Editing a minibinder against a histone H3 lysine 4 trimethyltransferase

The starting design was a 73-residue minibinder that laid an N-terminal loop and two helices against a bacterial [histone H3]-lysine(4) N-trimethyltransferase. All structures and outcomes came from computational assessment of the interface, not from experiment.

Target sequence, possibly one domain of the enzyme: MKFWLGKYRPKHPVTTKKGLAGLGLFAENDIPKDDFIIEYKGPLITDEQADEKGGLYLFKVTDTPWTIDGSGRDNTARYINHSCKPNCIAYADGKKIVIYAKKNIKVGEELTYNYGKEYMEDLTCKCPHC

Starting binder: QNYGGEDGPYEPPDDDFLKKLQRDLAELEAELAQTKDKDERKFLKEEIRGLKNFIRNVKKQIARAKAAAAAQQ

The predicted pose of the binder on its target:
């Protein structure tokens, strides 16, 4: 029981191992559709600071002036790889980004979400559906 | 360079997702009613407050998506 980790209870353990594009994040138990999985953590920085900083782990919080700088070690969600047919989806919860299951996920499956067209402009999709 | 661009992860939630969140809230409230430890109760109350806020925002997003769909007809 981890009562001091904030408002999101970690019901679904995850682990890193080799995935679609280097390290990926994998389910360690079955995850029902629409269950919470993990927060995309990091300090809030302004969009101007994010543009100046650059890097791979900047997550824009839509309709706010904020971006989450997810480059820190405590942001395990940074290992979730892109797929054009993902099993996860991100939602904004105020100024936070939370990752939910978009469909039922079996133990051992790699977690993926759609990074978005703008972010993928400089990357190559390596999911099996391309 | 941002997540959440034009074709990003921001699909609108649907009524089934909202119903699931409301069920989760009911489960947390039932857990609180059976919890006596002061620290555990504090954690549960914070979880409940956060989920209530998220549900409110999800309802708004659903309403916005339904209005946008109706406007295109």
């Amino acid at each position: 029981m981890k009562f001091w980790l904030g408002k999101y209870r970690p019901k679904h353990p995850v682990t890193t191992k080799k995935g679609l594009a280097g390290l990926g994040l994998f389910a360690e138990n079955d995850i029902p559709k629409d269950d919470f999985i993990i927060e995309y953590k990091g300090p809030l920085i302004t969009d101007e600071q994010a543009d100046e900083k650059g890097g791979l782990y900047l997550f824009k919080v839509t309709d706010t002036p904020w971006t989450i700088d997810g480059s820190g070690r405590d942001n395990t969600a940074r290992y979730i790889n892109h797929s054009c047919k993902p099993n996860c989806i991100a939602y904004a919860d105020g100024k936070k980004i939370v990752i939910y299951a978009k469909k039922n996920i079996k133990v051992g499956e790699e977690l993926t979400y759609n990074y978005g067209k703008e972010y993928m402009e400089d990357l190559t999709c390596k999911c099996p559906h391309c | 360079q941002n997540y959440g661009g034009e074709d990003g992860p921001y699909e609108p939630p649907d009524d089934d997702f909202l119903k699931k969140l409301q069920r989760d809230l009911a489960e947390l409230e039932a857990e609180l009613a059976q919890t006596k430890d002061k620290d555990e109760r504090k954690f549960l109350k914070e979880e409940i407050r956060g989920l209530k806020n998220f549900i409110r925002n999800v309802k708004k997003q659903i309403a916005r998506a339904k209005a946008a769909a109706a406007a295109q007809q």

In the binder's loop, Tyr3 lay against target Leu58 and Tyr119, Glu11 paired with target Lys102, and Pro13 rested on target Tyr91. From the first and second helices respectively, Phe17 and Phe54 both met target Tyr91 and Tyr100, while Glu31 and Glu47 formed salt bridges with target Arg9.

The first variant changed tyrosine 10 to histidine and phenylalanine 17 to glutamate, and was a far poorer predicted binder. Tyr10 had touched target Phe59 and Thr62, and Phe17 had lain beside target Asp34, which a glutamate might repel. The model could not place the variant reliably.

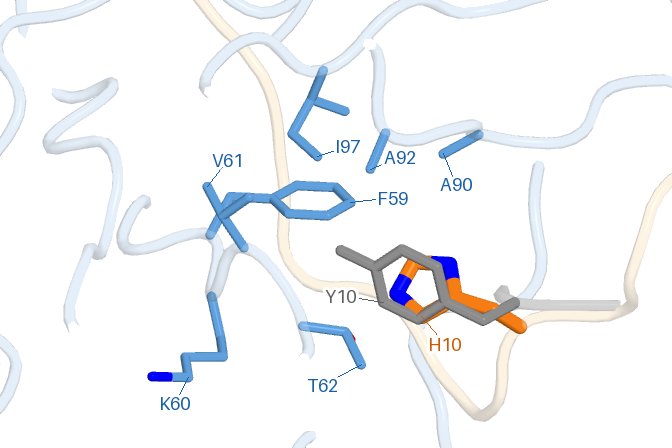
Tyrosine 10 to histidine, overlaid on the earlier pose, with the old side chain gray, the new one orange, and target residues including Phe59 and Thr62 blue. Here and below, any dashes link polar atoms that lie close in one sampled model; some don't hold up in repeat predictions, and the text doesn't count them.

Changing phenylalanine 17 to leucine, leucine 28 to phenylalanine, and glutamates 31 and 40 to lysine made binding less likely, by the model. The new contacts were uncertain, but Lys31 would put a positive charge where Glu31 had paired with target Arg9.

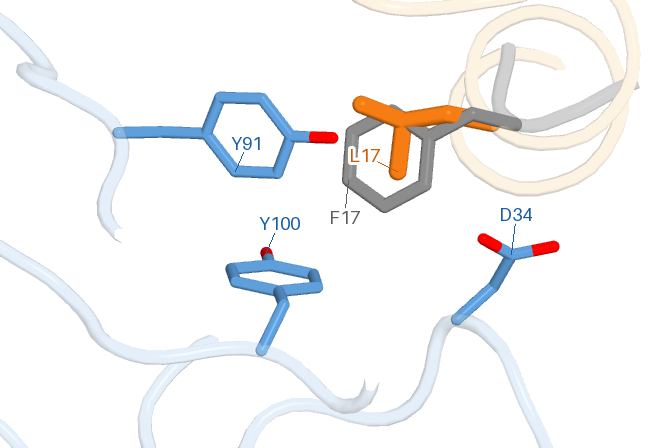
Phenylalanine 17 to leucine, with target Asp34, Tyr91 and Tyr100.

Phenylalanine 17 to proline with glutamate 47 to methionine gave a much poorer predicted binder, with no dependable pose. Proline removed an aromatic ring and may have disturbed the first helix, while methionine could not keep the salt bridge to target Arg9.

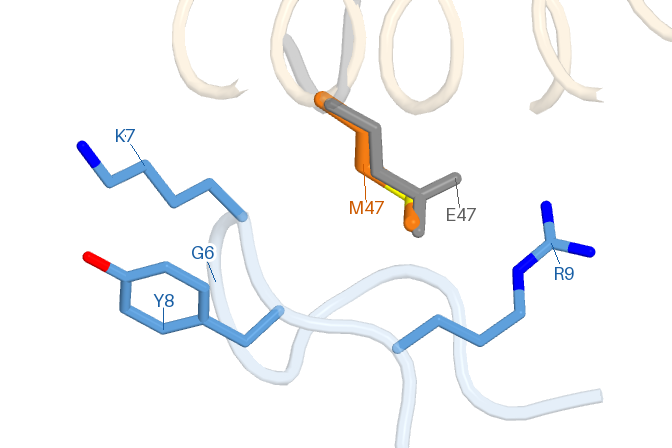
Glutamate 47 to methionine, overlaid on the earlier pose near target Lys7 and Arg9.

With tyrosine 3 to phenylalanine and proline 13 to phenylalanine, the model judged binding far less likely. No clear arrangement emerged. Position 3 lost its hydroxyl, and a bulky ring at 13 may have fitted target Tyr91 less well than compact, rigid proline.

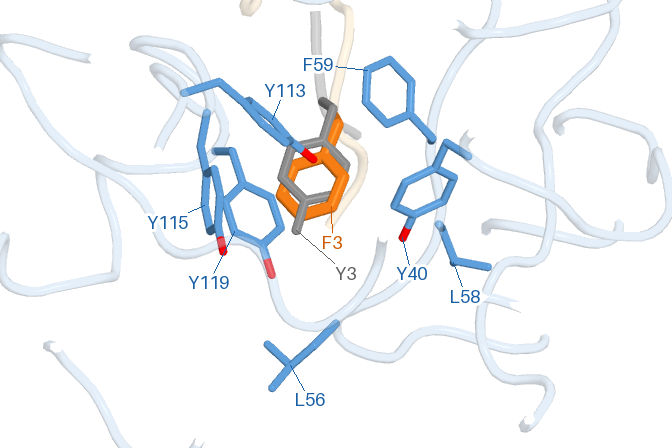
Tyrosine 3 to phenylalanine, near target Leu58 and Tyr119.

The next variant combined tyrosine 10 to phenylalanine, glutamate 46 to glutamine, glutamate 47 to lysine and phenylalanine 54 to valine, and was a far poorer predicted binder. Its placement was unresolved. Lys47 may have repelled target Arg9, and valine offered the target tyrosines less surface.

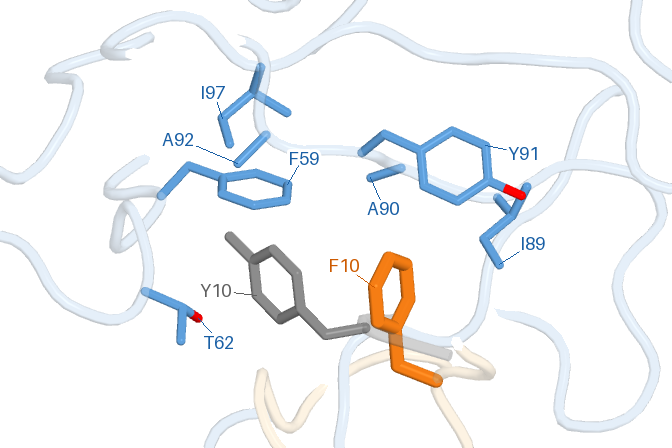
Tyrosine 10 to phenylalanine, overlaid on the earlier pose near target Phe59 and Thr62.

Glutamate 40 to methionine with phenylalanine 54 to leucine was much less likely to bind, by the model. Glu40 had touched target Phe3, and Phe54 had met target Tyr91, Asp93 and Tyr100. Lost aromatic packing was a plausible cause, though no trustworthy pose confirmed it.

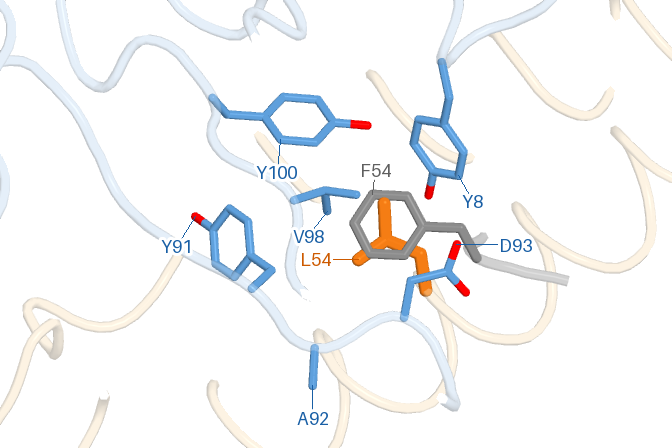
Phenylalanine 54 to leucine, among target Tyr91, Asp93 and Tyr100.

Glycine 5 to arginine with aspartate 7 to glutamine produced a better predicted binder, which replaced the start as the working design. The binder shifted, and Arg5 reached target Tyr119, where glycine had made no lasting contact. Asp7 had only grazed target Gly116 and Lys117. Gln7 settled against target Phe59, Tyr115 and Tyr119, hydrogen-bonded to Tyr113, and paired its backbone with those of Leu58 and Lys60. A longer, neutral amide probably suited this aromatic pocket better than a carboxylate, although the edits were not tested separately.

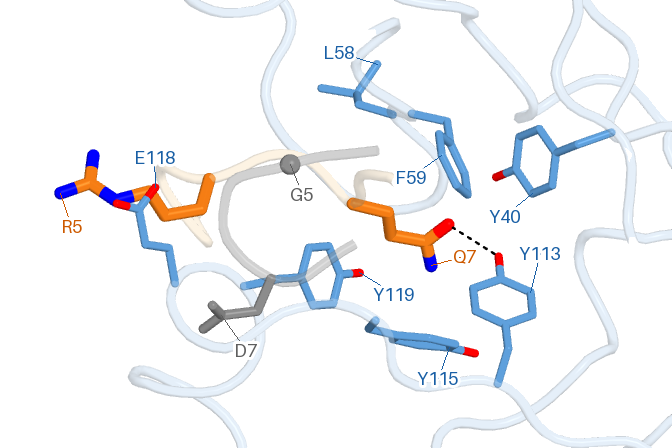
Aspartate 7 to glutamine and glycine 5 to arginine near target Phe59, Tyr113, Tyr115 and Tyr119, with the old binder overlaid on the new pose.

Glycine 4 to histidine with phenylalanine 43 to glutamate was a poorer predicted binder than this working design. The pose moved, and His4 met target Leu58 and Lys60, while binder Glu6 left Lys60 and nearby target acids. Phe43 had rested on target Trp4, whereas Glu43 touched Leu5. The new contacts may not have repaid the lost packing.

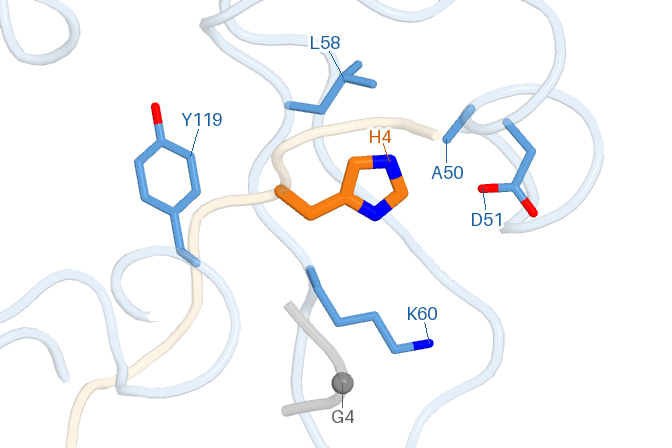
Glycine 4 to histidine near target Leu58 and Lys60, with the old binder overlaid on the new pose.

Together, glutamate 11 to valine, phenylalanine 17 to leucine, leucine 28 to glutamine and aspartate 37 to leucine made binding far less likely, by the model. No convincing complex formed, perhaps because valine could not pair with target Lys102 and leucine covered the target tyrosines less well.

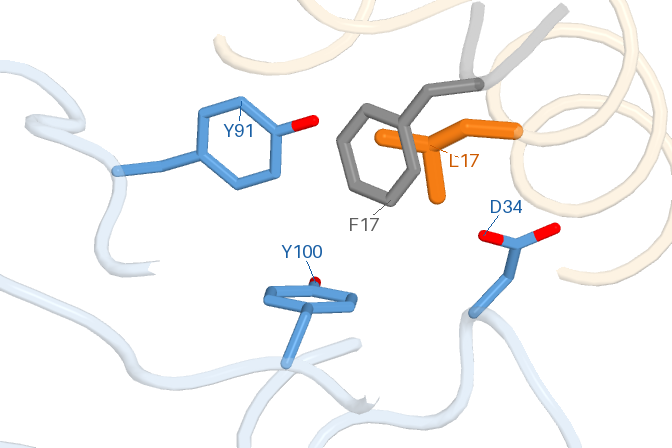
Phenylalanine 17 to leucine, beside target Asp34, Tyr91 and Tyr100.

Leucine 28 to isoleucine with phenylalanine 54 to tyrosine yielded a much poorer predicted binder that could not be positioned with certainty. Phe54 had sat against target Asp93, Val98 and Tyr100, possibly leaving no room for a hydroxyl. Beta-branched isoleucine may also have suited the helix less well.

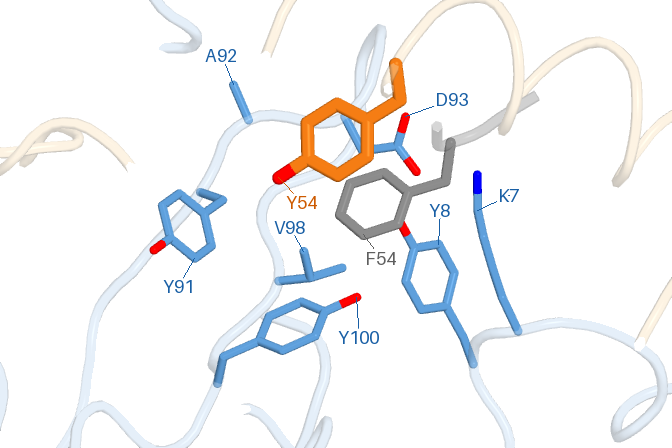
Phenylalanine 54 to tyrosine, near target Asp93, Val98 and Tyr100.

A variant carrying glycine 4 to histidine, glutamate 6 to alanine, phenylalanine 43 to glutamate and asparagine 53 to aspartate was more likely to bind, by the model, and became the working design. Glu6 had lain near target Asp47 and Asp51, whereas uncharged Ala6 nestled against target Leu58 and Phe59. His4 and Glu43 made only glancing contact, and Asp53 none that persisted. Since the edits at 4 and 43 had fared worse on their own, the gain seemed to need those at 6 or 53, with the contacts pointing to Ala6.

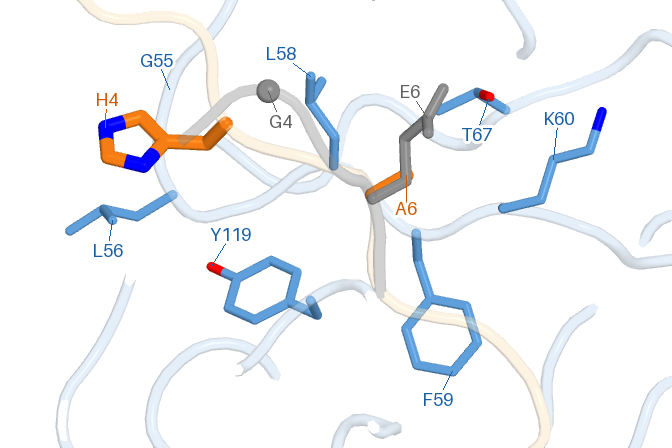
Glutamate 6 to alanine and glycine 4 to histidine, near target Leu56, Leu58 and Phe59.

Glutamate 46 to glycine with glutamate 47 to phenylalanine gave a far better predicted binder, and both edits joined the working design. Position 46 stayed peripheral. Position 47 gave up its salt bridge, but its ring spread across target Gly6, Lys7, Tyr8 and Arg9. Binder Leu21 and Leu28 also gained packing on target Tyr100 and Arg9, respectively. Broad contact with this target loop probably outweighed the lost charge pair, though glycine may have contributed.

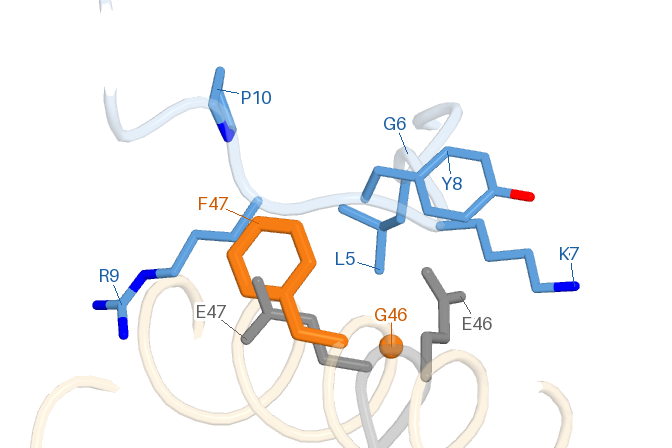
Glutamate 47 to phenylalanine and glutamate 46 to glycine, along target Gly6 through Arg9.

After glutamate 31 to methionine and phenylalanine 47 to tyrosine, the model found binding much less likely. Met31 touched target Tyr8 in place of the salt bridge to Arg9. In the shifted pose, Tyr47 merely brushed target Trp4, and binder Leu21 and Leu28 lost their packing. Either the missing charge or the added hydroxyl could have been responsible.

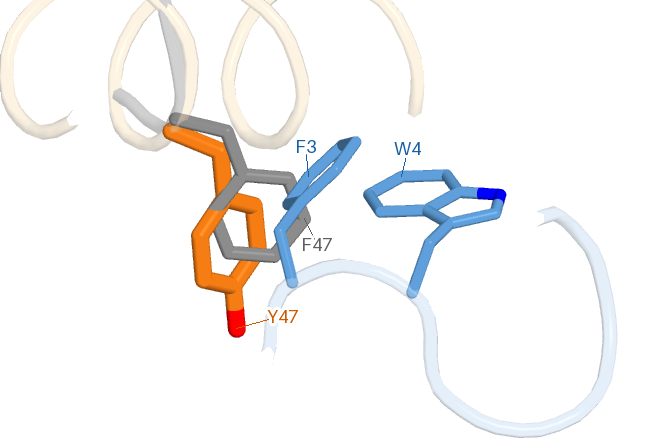
Phenylalanine 47 to tyrosine near target Phe3 and Trp4, with the old binder overlaid on the new pose.

Proline 13 to glycine, phenylalanine 17 to tyrosine, glutamate 43 to lysine and phenylalanine 47 to serine made a far poorer predicted binder. Its pose remained unsettled. Serine was probably too small to cover target Gly6 through Arg9, and glycine may have loosened the binder's loop beside target Tyr91.

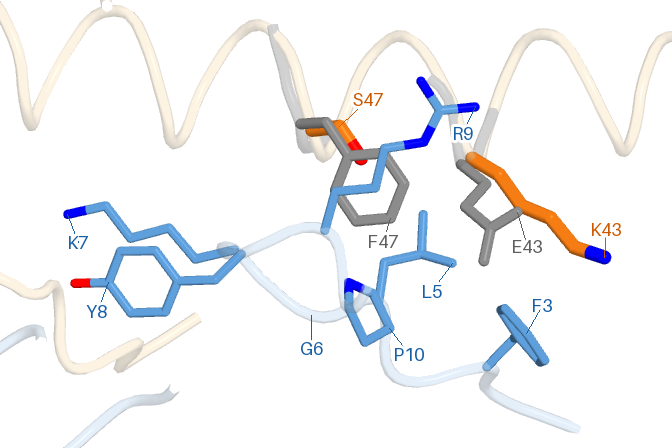
Phenylalanine 47 to serine and glutamate 43 to lysine, overlaid on the earlier pose along target Leu5 through Arg9.

With glutamine 7 to lysine and phenylalanine 17 to isoleucine, the design was far less likely to bind, by the model. Lys7 kept the backbone pairing and aromatic neighbors but hydrogen-bonded to target Tyr40 instead of Tyr113. Ile17 retained the partners of Phe17, while binder Phe54 lost target Val98 and binder Leu28 lost target Arg9. Burying a charge or thinning the packing might explain the decline.

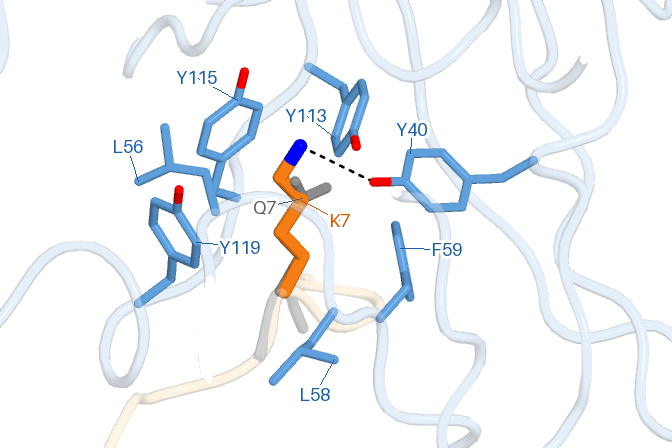
Glutamine 7 to lysine, among target Tyr40, Phe59, Tyr113, Tyr115 and Tyr119.

Glutamate 11 to aspartate with lysine 20 to tyrosine was a much poorer predicted binder, lacking a well-defined pose. The shorter acid may have fallen short of target Lys102, and tyrosine could not replace the salt bridge from Lys20 to target Asp35.

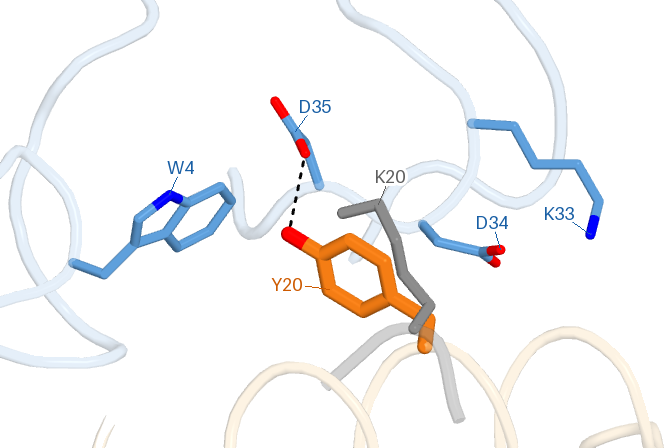
Lysine 20 to tyrosine, near target Asp34 and Asp35.

Histidine 4 to isoleucine with proline 13 to valine left the design far less likely to bind, by the model. Ile4 leaned on target Asp51, which histidine had only skimmed, and Val13 still met target Tyr91. However, the salt bridges from binder Glu11 to target Lys102 and binder Arg64 to target Asp63 disappeared, perhaps because proline had held the loop in shape.

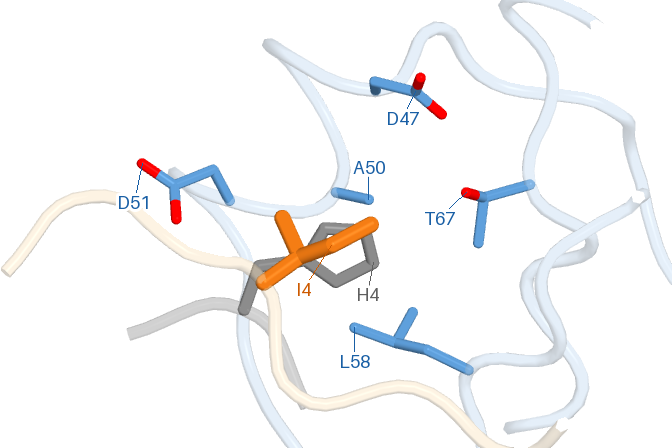
Histidine 4 to isoleucine, near target Asp51 and Leu58.

The best design overall carried His4, Arg5, Ala6, Gln7, Glu43, Gly46, Phe47 and Asp53. It was a far better predicted binder than the start, with a confidently modelled interface.

Final binder: QNYHRAQGPYEPPDDDFLKKLQRDLAELEAELAQTKDKDERKELKGFIRGLKDFIRNVKKQIARAKAAAAAQQ

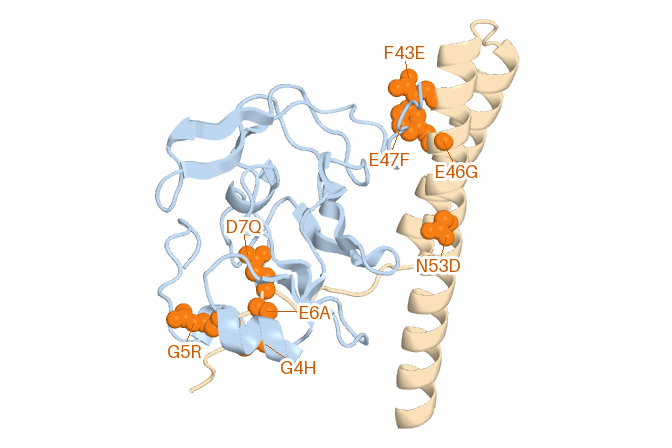
The final complex, with the target pale blue, the binder pale orange, and side chains that differ from the start as orange spheres.

Against this target, the predictions favored a binder loop paired with the backbone of target Leu58 and Lys60, with arginine at 5, a small uncharged residue at 6, and glutamine at 7 among the target's aromatic rings. They favored proline at 13, phenylalanines at 17 and 54 against target Tyr91 and Tyr100, and phenylalanine at 47 across target Gly6 through Arg9. Around these, binder Glu11, Lys20 and Glu31 complemented target Lys102, Asp35 and Arg9. Variants that disturbed those charge pairs, replaced the proline, or exchanged any of these phenylalanines, even for tyrosine or leucine, were poorer predicted binders. Because edits always came in groups, each single-position preference remained an inference.